Interviewer: The target is a DUF371 domain-containing protein from Nitrososphaerota: MVQDEVIFYGHPNVQSLHGKTVEITKDEHLTLRGDCIIGVRASKACADLDETLKRRLASNDSVVSIEIMVGSETFVINGRGDERISLQNPHDIVIRKTNFVCPRTLSVRCDKASSDVPRKIVKMLQDKDAKGIFRITIE

The starting nanobody, numbered sequentially along its chain, is: EVQLVESGGGLVQPGRSLTLSCAASGSDFKKNTMGWYRQAPGKQRELVAAIVIKSTLYADSVKGRFTISRDNAKNSIYLQMNSLRPEDTALYYCARKRVIRNRKEYWGQGTQVTVSS

This is the structural model for those sequences.
Amino acid sequence: MVQDEVIFYGHPNVQSLHGKTVEITKDEHLTLRGDCIIGVRASKACADLDETLKRRLASNDSVVSIEIMVGSETFVINGRGDERISLQNPHDIVIRKTNFVCPRTLSVRCDKASSDVPRKIVKMLQDKDAKGIFRITIE
Amino acid sequence: EVQLVESGGGLVQPGRSLTLSCAASGSDFKKNTMGWYRQAPGKQRELVAAIVIKSTLYADSVKGRFTISRDNAKNSIYLQMNSLRPEDTALYYCARKRVIRNRKEYWGQGTQVTVSS
């Protein structure tokens, strides 16, 4: 089992309405156009993730679990690795329901997207001081 | 299988401190989310504090007063409870959440904390 974790924070403009993706970003800025972004000021982007985790994600056989934890609430997304995953982007982490891979892509074929995040969690994340934890696990 | 054993509860006066301990058995302790939960009479069980890998989460009502920590060598988590208040009175549970399967949570039997004059 290989894991990594990313701290992120809320923002008043968090909408979490995208049907295919979830994103967290190191950036502090979020406009309403960023409807897949659930958190800002992330402690890590793709490039910063654990090297063993990165190698495991670059495999079509990897089964990935992603936990989004805010206060007492937890939301779980299950997805897959892909041999094309590079994790080279220094700013963002994106997970996708599709099989699209770019340097921001952490996981593909995910079973949930930002529109699936419970509205209770989304409301909590509209507070700029709300702390979230994004945990990535490969068995 | 996992067994969780809490200790350190008791009766204390308001403003005092207690330290709760939870010893865990089983594999992969350091890679699991561990937490302290509490249940007061007539209320739902609520999260008090959690530790993921190194990151921590706290309920708003305990921030600045309570501190969760983990000792992976001893397979233990701790809850340092400072500035205790009567509303902290509850049965405190240690829990381990399984990450990749939504099948099995492990809970201790609980340790009572009573804060009263």

Designer: All the structures and binding effects here are computed predictions, not measurements.

Interviewer: Weaker or stronger: the binder with V99N?

Designer: Weaker, by prediction, so the starting design remains the current lead. V99, in CDR3, only grazes target Q3, E67, R135 and T137, yet with asparagine the binder has no reliable placement. Such light contacts don't explain the loss well.

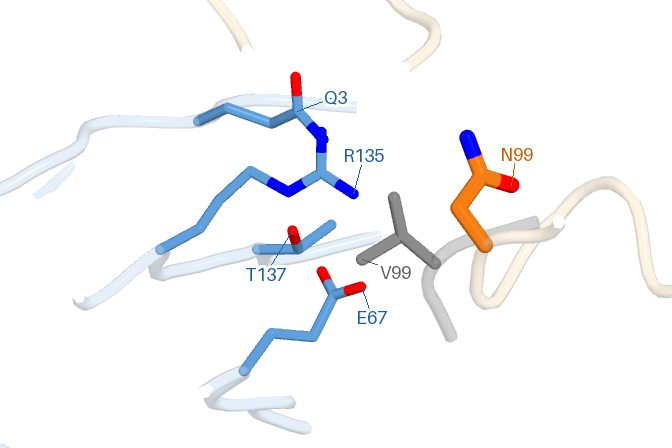
V99N is shown with the old side chain in gray, the new one in orange, and target Q3, E67, R135 and T137 in blue. Throughout, dashed lines are the polar contacts of just the one model drawn; only those that persist from model to model count as bonds in the text.

Interviewer: Should I prioritize I100R when choosing which binders to make?

Designer: No, deprioritize it; predicted binding falls sharply. This CDR3 isoleucine rests against target S65, T137 and E139, and arginine leaves no convincing complex. A nearby glutamate doesn't guarantee a salt bridge, and a long, charged chain may pack poorly here.

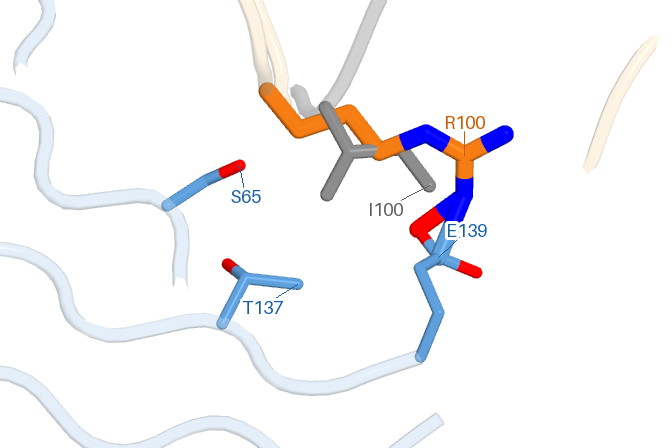
I100R is shown with target S65, T137 and E139.

Interviewer: What happens to affinity when S55H is introduced?

Designer: Predicted affinity falls steeply. S55, in CDR2, hydrogen-bonds to target E5 through both backbone and side chain, and nestles against target I7 and I133. With histidine the binding mode becomes uncertain, perhaps because a ring can't fit so close to the target's strands.

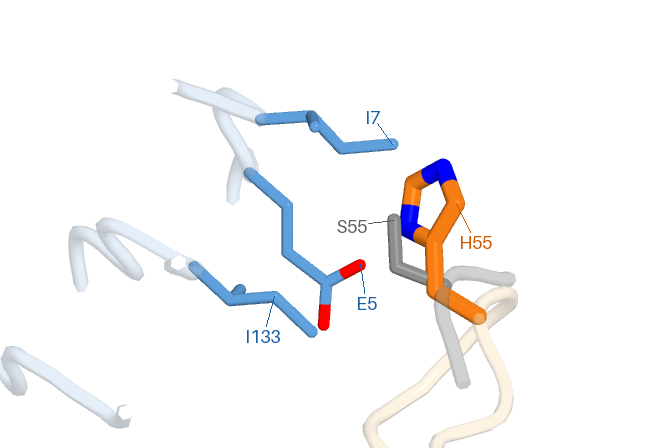
S55H is shown with target E5, I7 and I133.

Interviewer: Is T33D something I'd regret ordering?

Designer: Probably; modelled binding gets much worse. T33, in CDR1, hydrogen-bonds to target R135. Aspartate looks like a natural partner for arginine, but no dependable complex emerges. Threonine's shape and neutral hydroxyl may suit this spot better than an opposite charge.

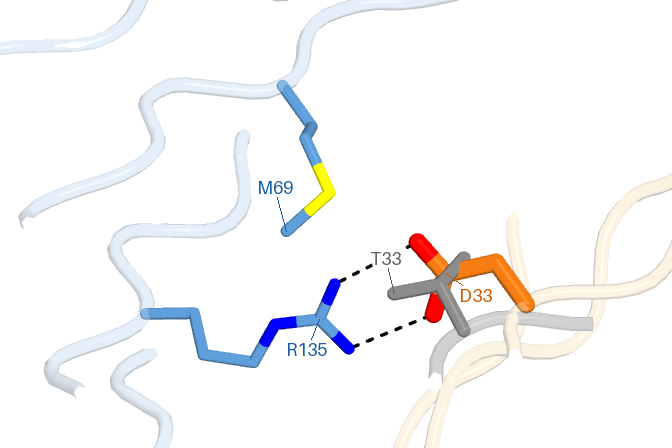
T33D is shown with target M69 and R135.

Interviewer: Does I100Y hurt binding?

Designer: No, predicted binding is essentially unchanged. Tyrosine covers target S65, T137 and E139 as isoleucine does, and adds a hydrogen bond to E139. Binder K31 also gains a backbone hydrogen bond to target R135. The extra bonds bring no net benefit, suggesting that the preserved packing matters more. The current lead keeps isoleucine.

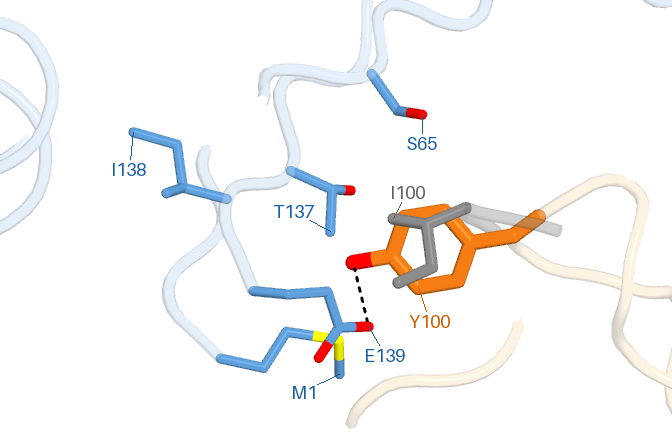
I100Y is shown with target residues including S65, T137 and E139.

Interviewer: Is the binder weaker or stronger with V99Y?

Designer: Stronger in the prediction, and it becomes the current lead. Where valine only skims the surface, tyrosine lies against target T74, and neighboring binder I100 picks up packing on target E67. The longer aromatic side chain probably reaches a surface that valine can't.

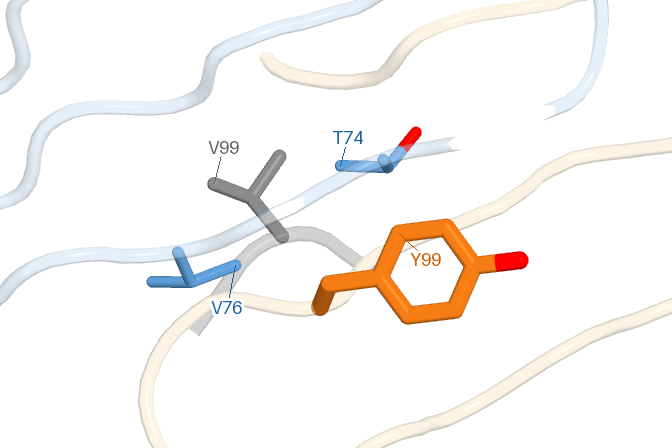
V99Y is shown with target T74 and V76, the old binder laid onto the new pose.

Interviewer: With Y99 in place, should I prioritize L57F?

Designer: No, expected binding falls a long way. L57, in CDR2, sits against target M69, K131 and I133, and the phenylalanine variant finds no clear docking position. Both side chains are hydrophobic, so I suspect shape: a flat, rigid ring may not fit where branched leucine does.

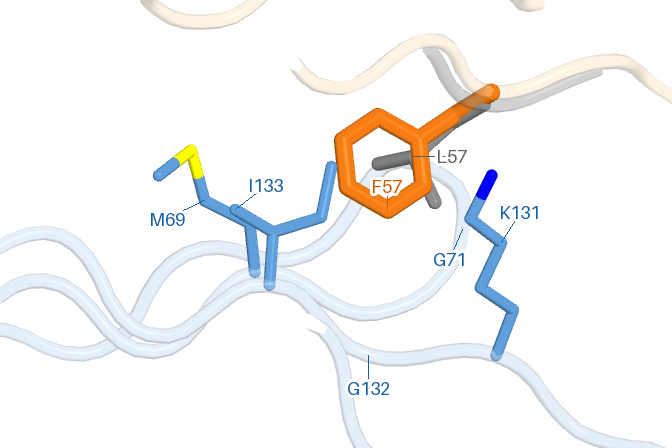
L57F is laid onto the earlier design's pose, with target residues including M69, K131 and I133.

Interviewer: What does I100G do to affinity?

Designer: Computed affinity falls. Isoleucine packs against target S65, E67 and T137, whereas glycine just brushes S65 and N78. Binder Y99 gains contact with target E67, but that apparently can't make up for the missing side chain. Glycine may also loosen the loop.

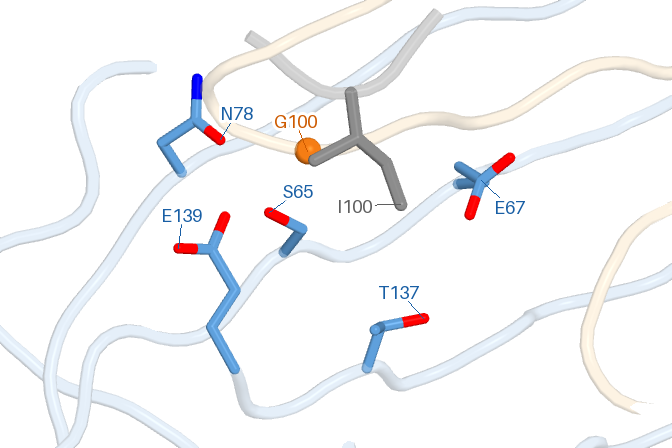
I100G is shown with target S65, E67, N78, T137 and E139.

Interviewer: Would I regret ordering V52W together with I100H?

Designer: Probably; predicted binding gets far worse. V52, in CDR2, is tucked against target M69, I133 and R135, while I100 covers target S65, E67 and T137. The double mutant can't be placed with confidence. Tryptophan may crowd its site, but this step doesn't separate the two mutations.

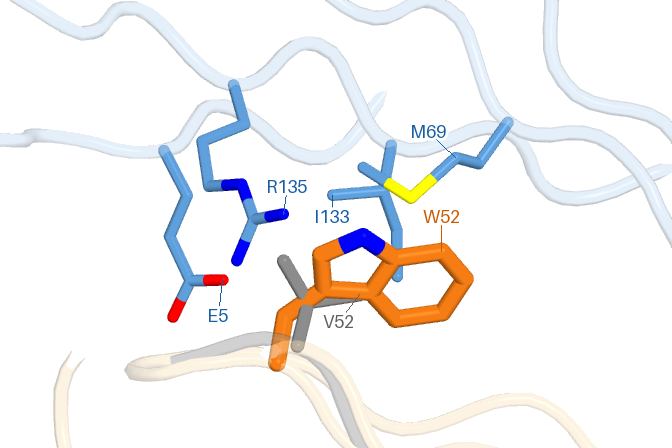
V52W is laid onto the earlier design's pose, with target E5, M69, I133 and R135.

Interviewer: Does K30R with S55D hurt binding?

Designer: Yes, it hurts modelled binding badly. K30, in CDR1, has no lasting contact with the target, while S55 bonds to target E5 beside I7 and I133. The variant has no settled binding mode. Repulsion between aspartate and target E5 is a plausible cause, though K30R can't be cleared.

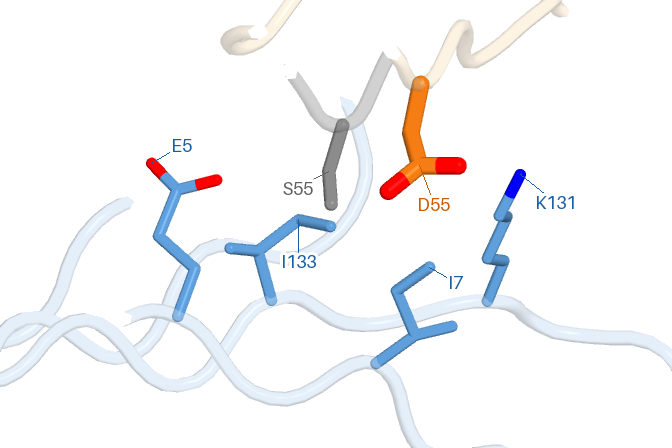
S55D is shown with target E5, I7, K131 and I133.

Interviewer: Weaker or stronger: V52W combined with S55N?

Designer: Much weaker, as predicted by computation. Binder V52 and S55 both lean on target I133, and enlarging both leaves no trustworthy complex. Crowding would fit the earlier steps at these positions, but neither mutation is tested alone.

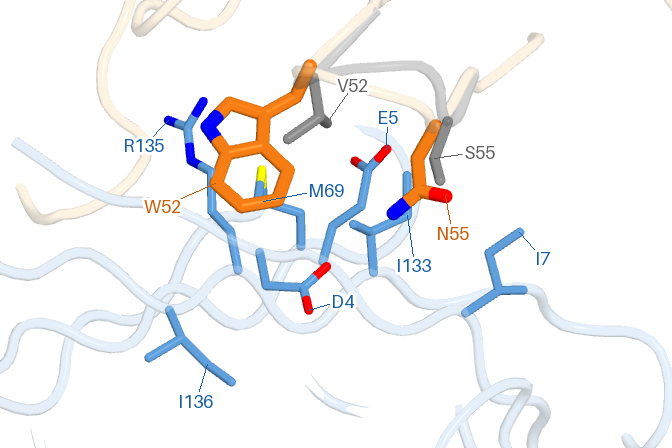
V52W and S55N are laid onto the earlier design's pose, with target residues including E5, I7, M69, I133 and R135.

Interviewer: Should K31F be a priority?

Designer: Yes, prioritize it; predicted binding rises, and it joins Y99 in the current lead. This CDR1 lysine touches target M1 and makes a backbone hydrogen bond to target Q3. Phenylalanine keeps both and also packs against Q3. Its ring probably offers a broader, firmer surface than flexible lysine.

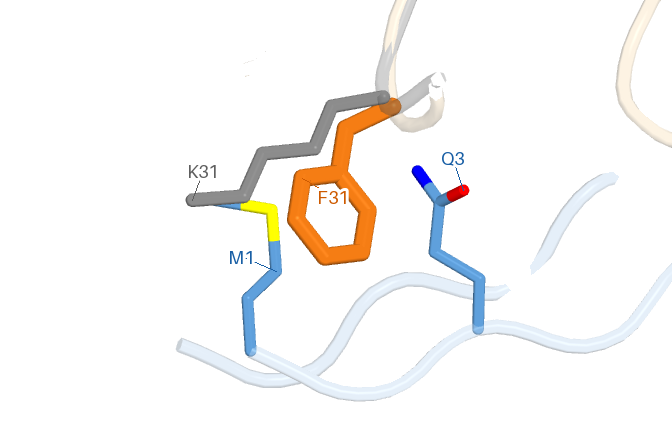
K31F is shown with target M1 and Q3.

Interviewer: What happens to affinity when N32E and S55A are added?

Designer: Computed affinity rises, and both mutations enter the current lead. Binder position 32, in CDR1, only grazes target R135 before and after. Alanine at 55 gives up the side-chain hydrogen bond to target E5 but keeps the backbone one, and packs against E5 as well as target I7 and I133. So serine's hydroxyl seems dispensable. The gain could come from that packing, from glutamate's attraction to target R135, or from both.

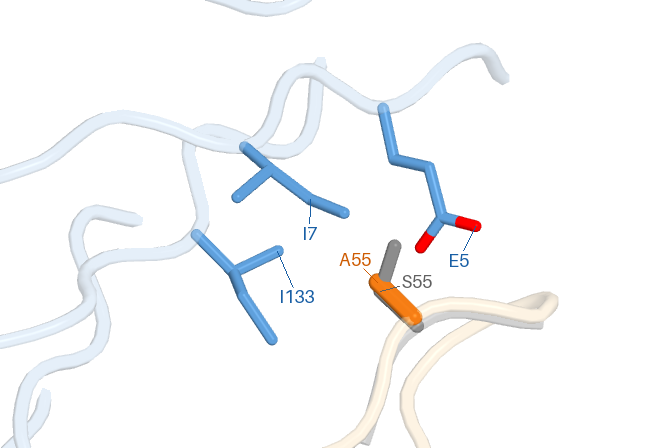
S55A is shown with target E5, I7 and I133.

Interviewer: Is Y99W with R103L an order I'd regret?

Designer: Probably; expected binding gets worse. Tryptophan lies on target E67 and V76 instead of T74. Binder R103, also in CDR3, lightly touches target T74, while leucine makes no consistent contact. Losing T74 may be the cost, and either mutation could contribute.

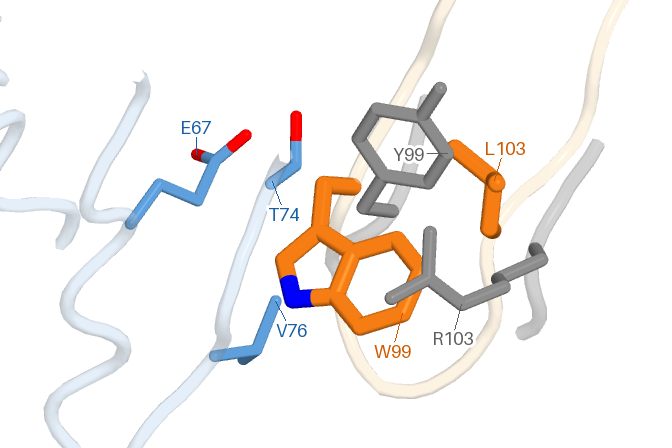
Y99W and R103L are shown with target E67, T74 and V76.

Interviewer: Does I100P hurt binding?

Designer: Yes, it is predicted to hurt severely. Isoleucine's fit against target S65, E67 and T137 gives way to an uncertain placement. Proline restricts the backbone and lacks an amide hydrogen, so it may distort CDR3 as well as sacrifice packing.

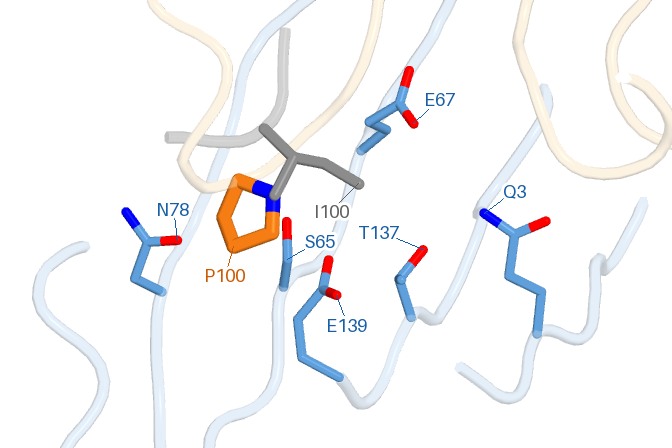
I100P is shown with target residues including S65, E67 and T137.

Interviewer: Weaker or stronger with I53T and Y99V?

Designer: Far weaker in the prediction. I53, in CDR2, spans target Q3, D4, E5 and R135. Threonine keeps the backbone hydrogen bond to E5 and adds a hydrogen bond to R135, but loses that packing. Valine at 99 meets target V76 instead of T74, and binder F31 loses its backbone bond to target Q3. Undoing the earlier gain at 99 probably accounts for part of the drop.

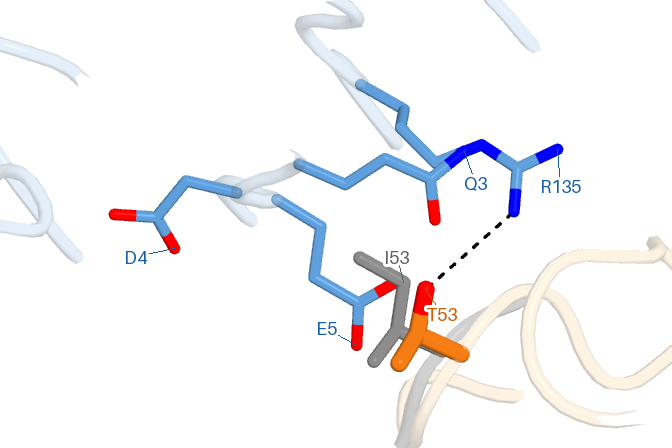
I53T is shown with target Q3, D4, E5 and R135.

Interviewer: Should I prioritize F31L paired with I53T?

Designer: No, modelled binding falls. Leucine retains the contact with target M1 and a backbone hydrogen bond to target R135, but loses both the packing and the backbone bond at target Q3. Threonine again bonds to target E5 and R135, yet packs only against E5. Both mutations give up contact with Q3, so I can't assign the loss to either.

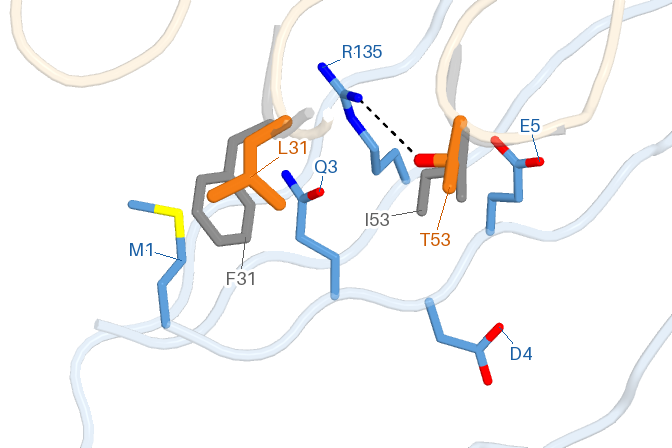
I53T and F31L are shown with target M1, Q3, D4, E5 and R135.

Interviewer: What happens to affinity with T56W?

Designer: Predicted affinity falls. T56, in CDR2, makes a backbone hydrogen bond to target K131. Tryptophan preserves it and adds packing on the same lysine, so the contacts don't explain the decline.

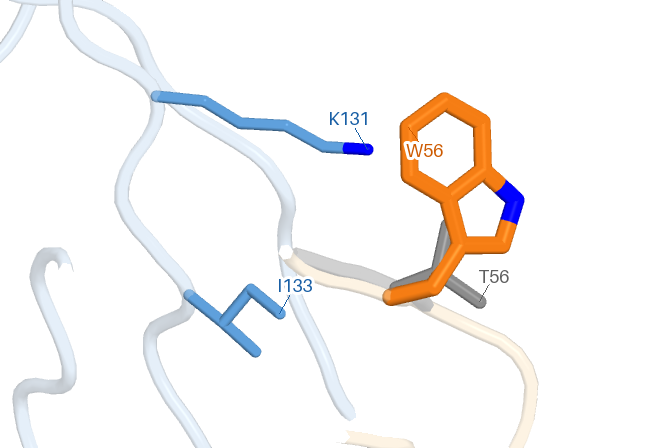
T56W is shown with target K131 and I133.

Interviewer: Which design comes out best overall?

Designer: The one carrying K31F, N32E, S55A and V99Y, which is predicted to bind far better than the start: EVQLVESGGGLVQPGRSLTLSCAASGSDFKFETMGWYRQAPGKQRELVAAIVIKATLYADSVKGRFTISRDNAKNSIYLQMNSLRPEDTALYYCARKRYIRNRKEYWGQGTQVTVSS

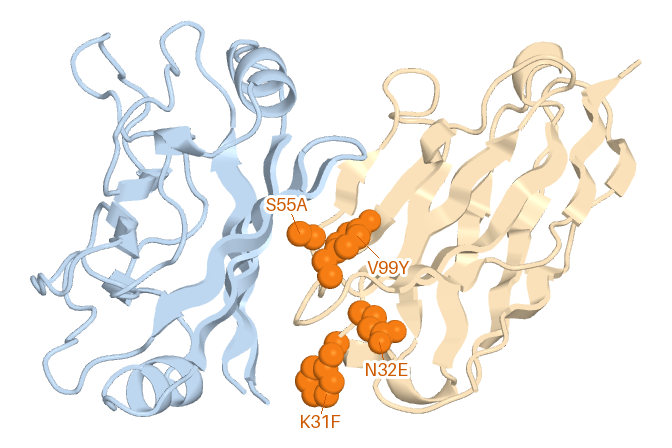
The final complex is shown with the target in pale blue, the binder in pale orange, and side chains that differ from the start as orange spheres.

Interviewer: What does this target want from a binder?

Designer: The predictions favor a CDR2 that fits closely against the target's strands, with backbone hydrogen bonds from binder positions 53 to 55 to target E5, and from 56 to target K131. They favor branched hydrophobic side chains alongside: V52 and L57 over target M69 and I133, and I53 across target Q3 to E5 and R135. Binder position 55 does best small, as alanine or serine.

Around that core, they favor phenylalanine at 31 against target M1 and Q3, threonine at 33 bonding to target R135, tyrosine at 99 on target T74, and isoleucine or tyrosine at 100 over target S65 and T137. In the final model, framework L47 also rests on target G71 and S72, and binder R101 forms a salt bridge with target E139.

They argue against extra bulk at binder positions 55, 56 and 57, and possibly 52, and against aspartate at 33, asparagine at 99, and arginine, glycine or proline at 100. On this surface, they favor preserving a snug fit over trading it for a hydrogen bond or an opposite charge.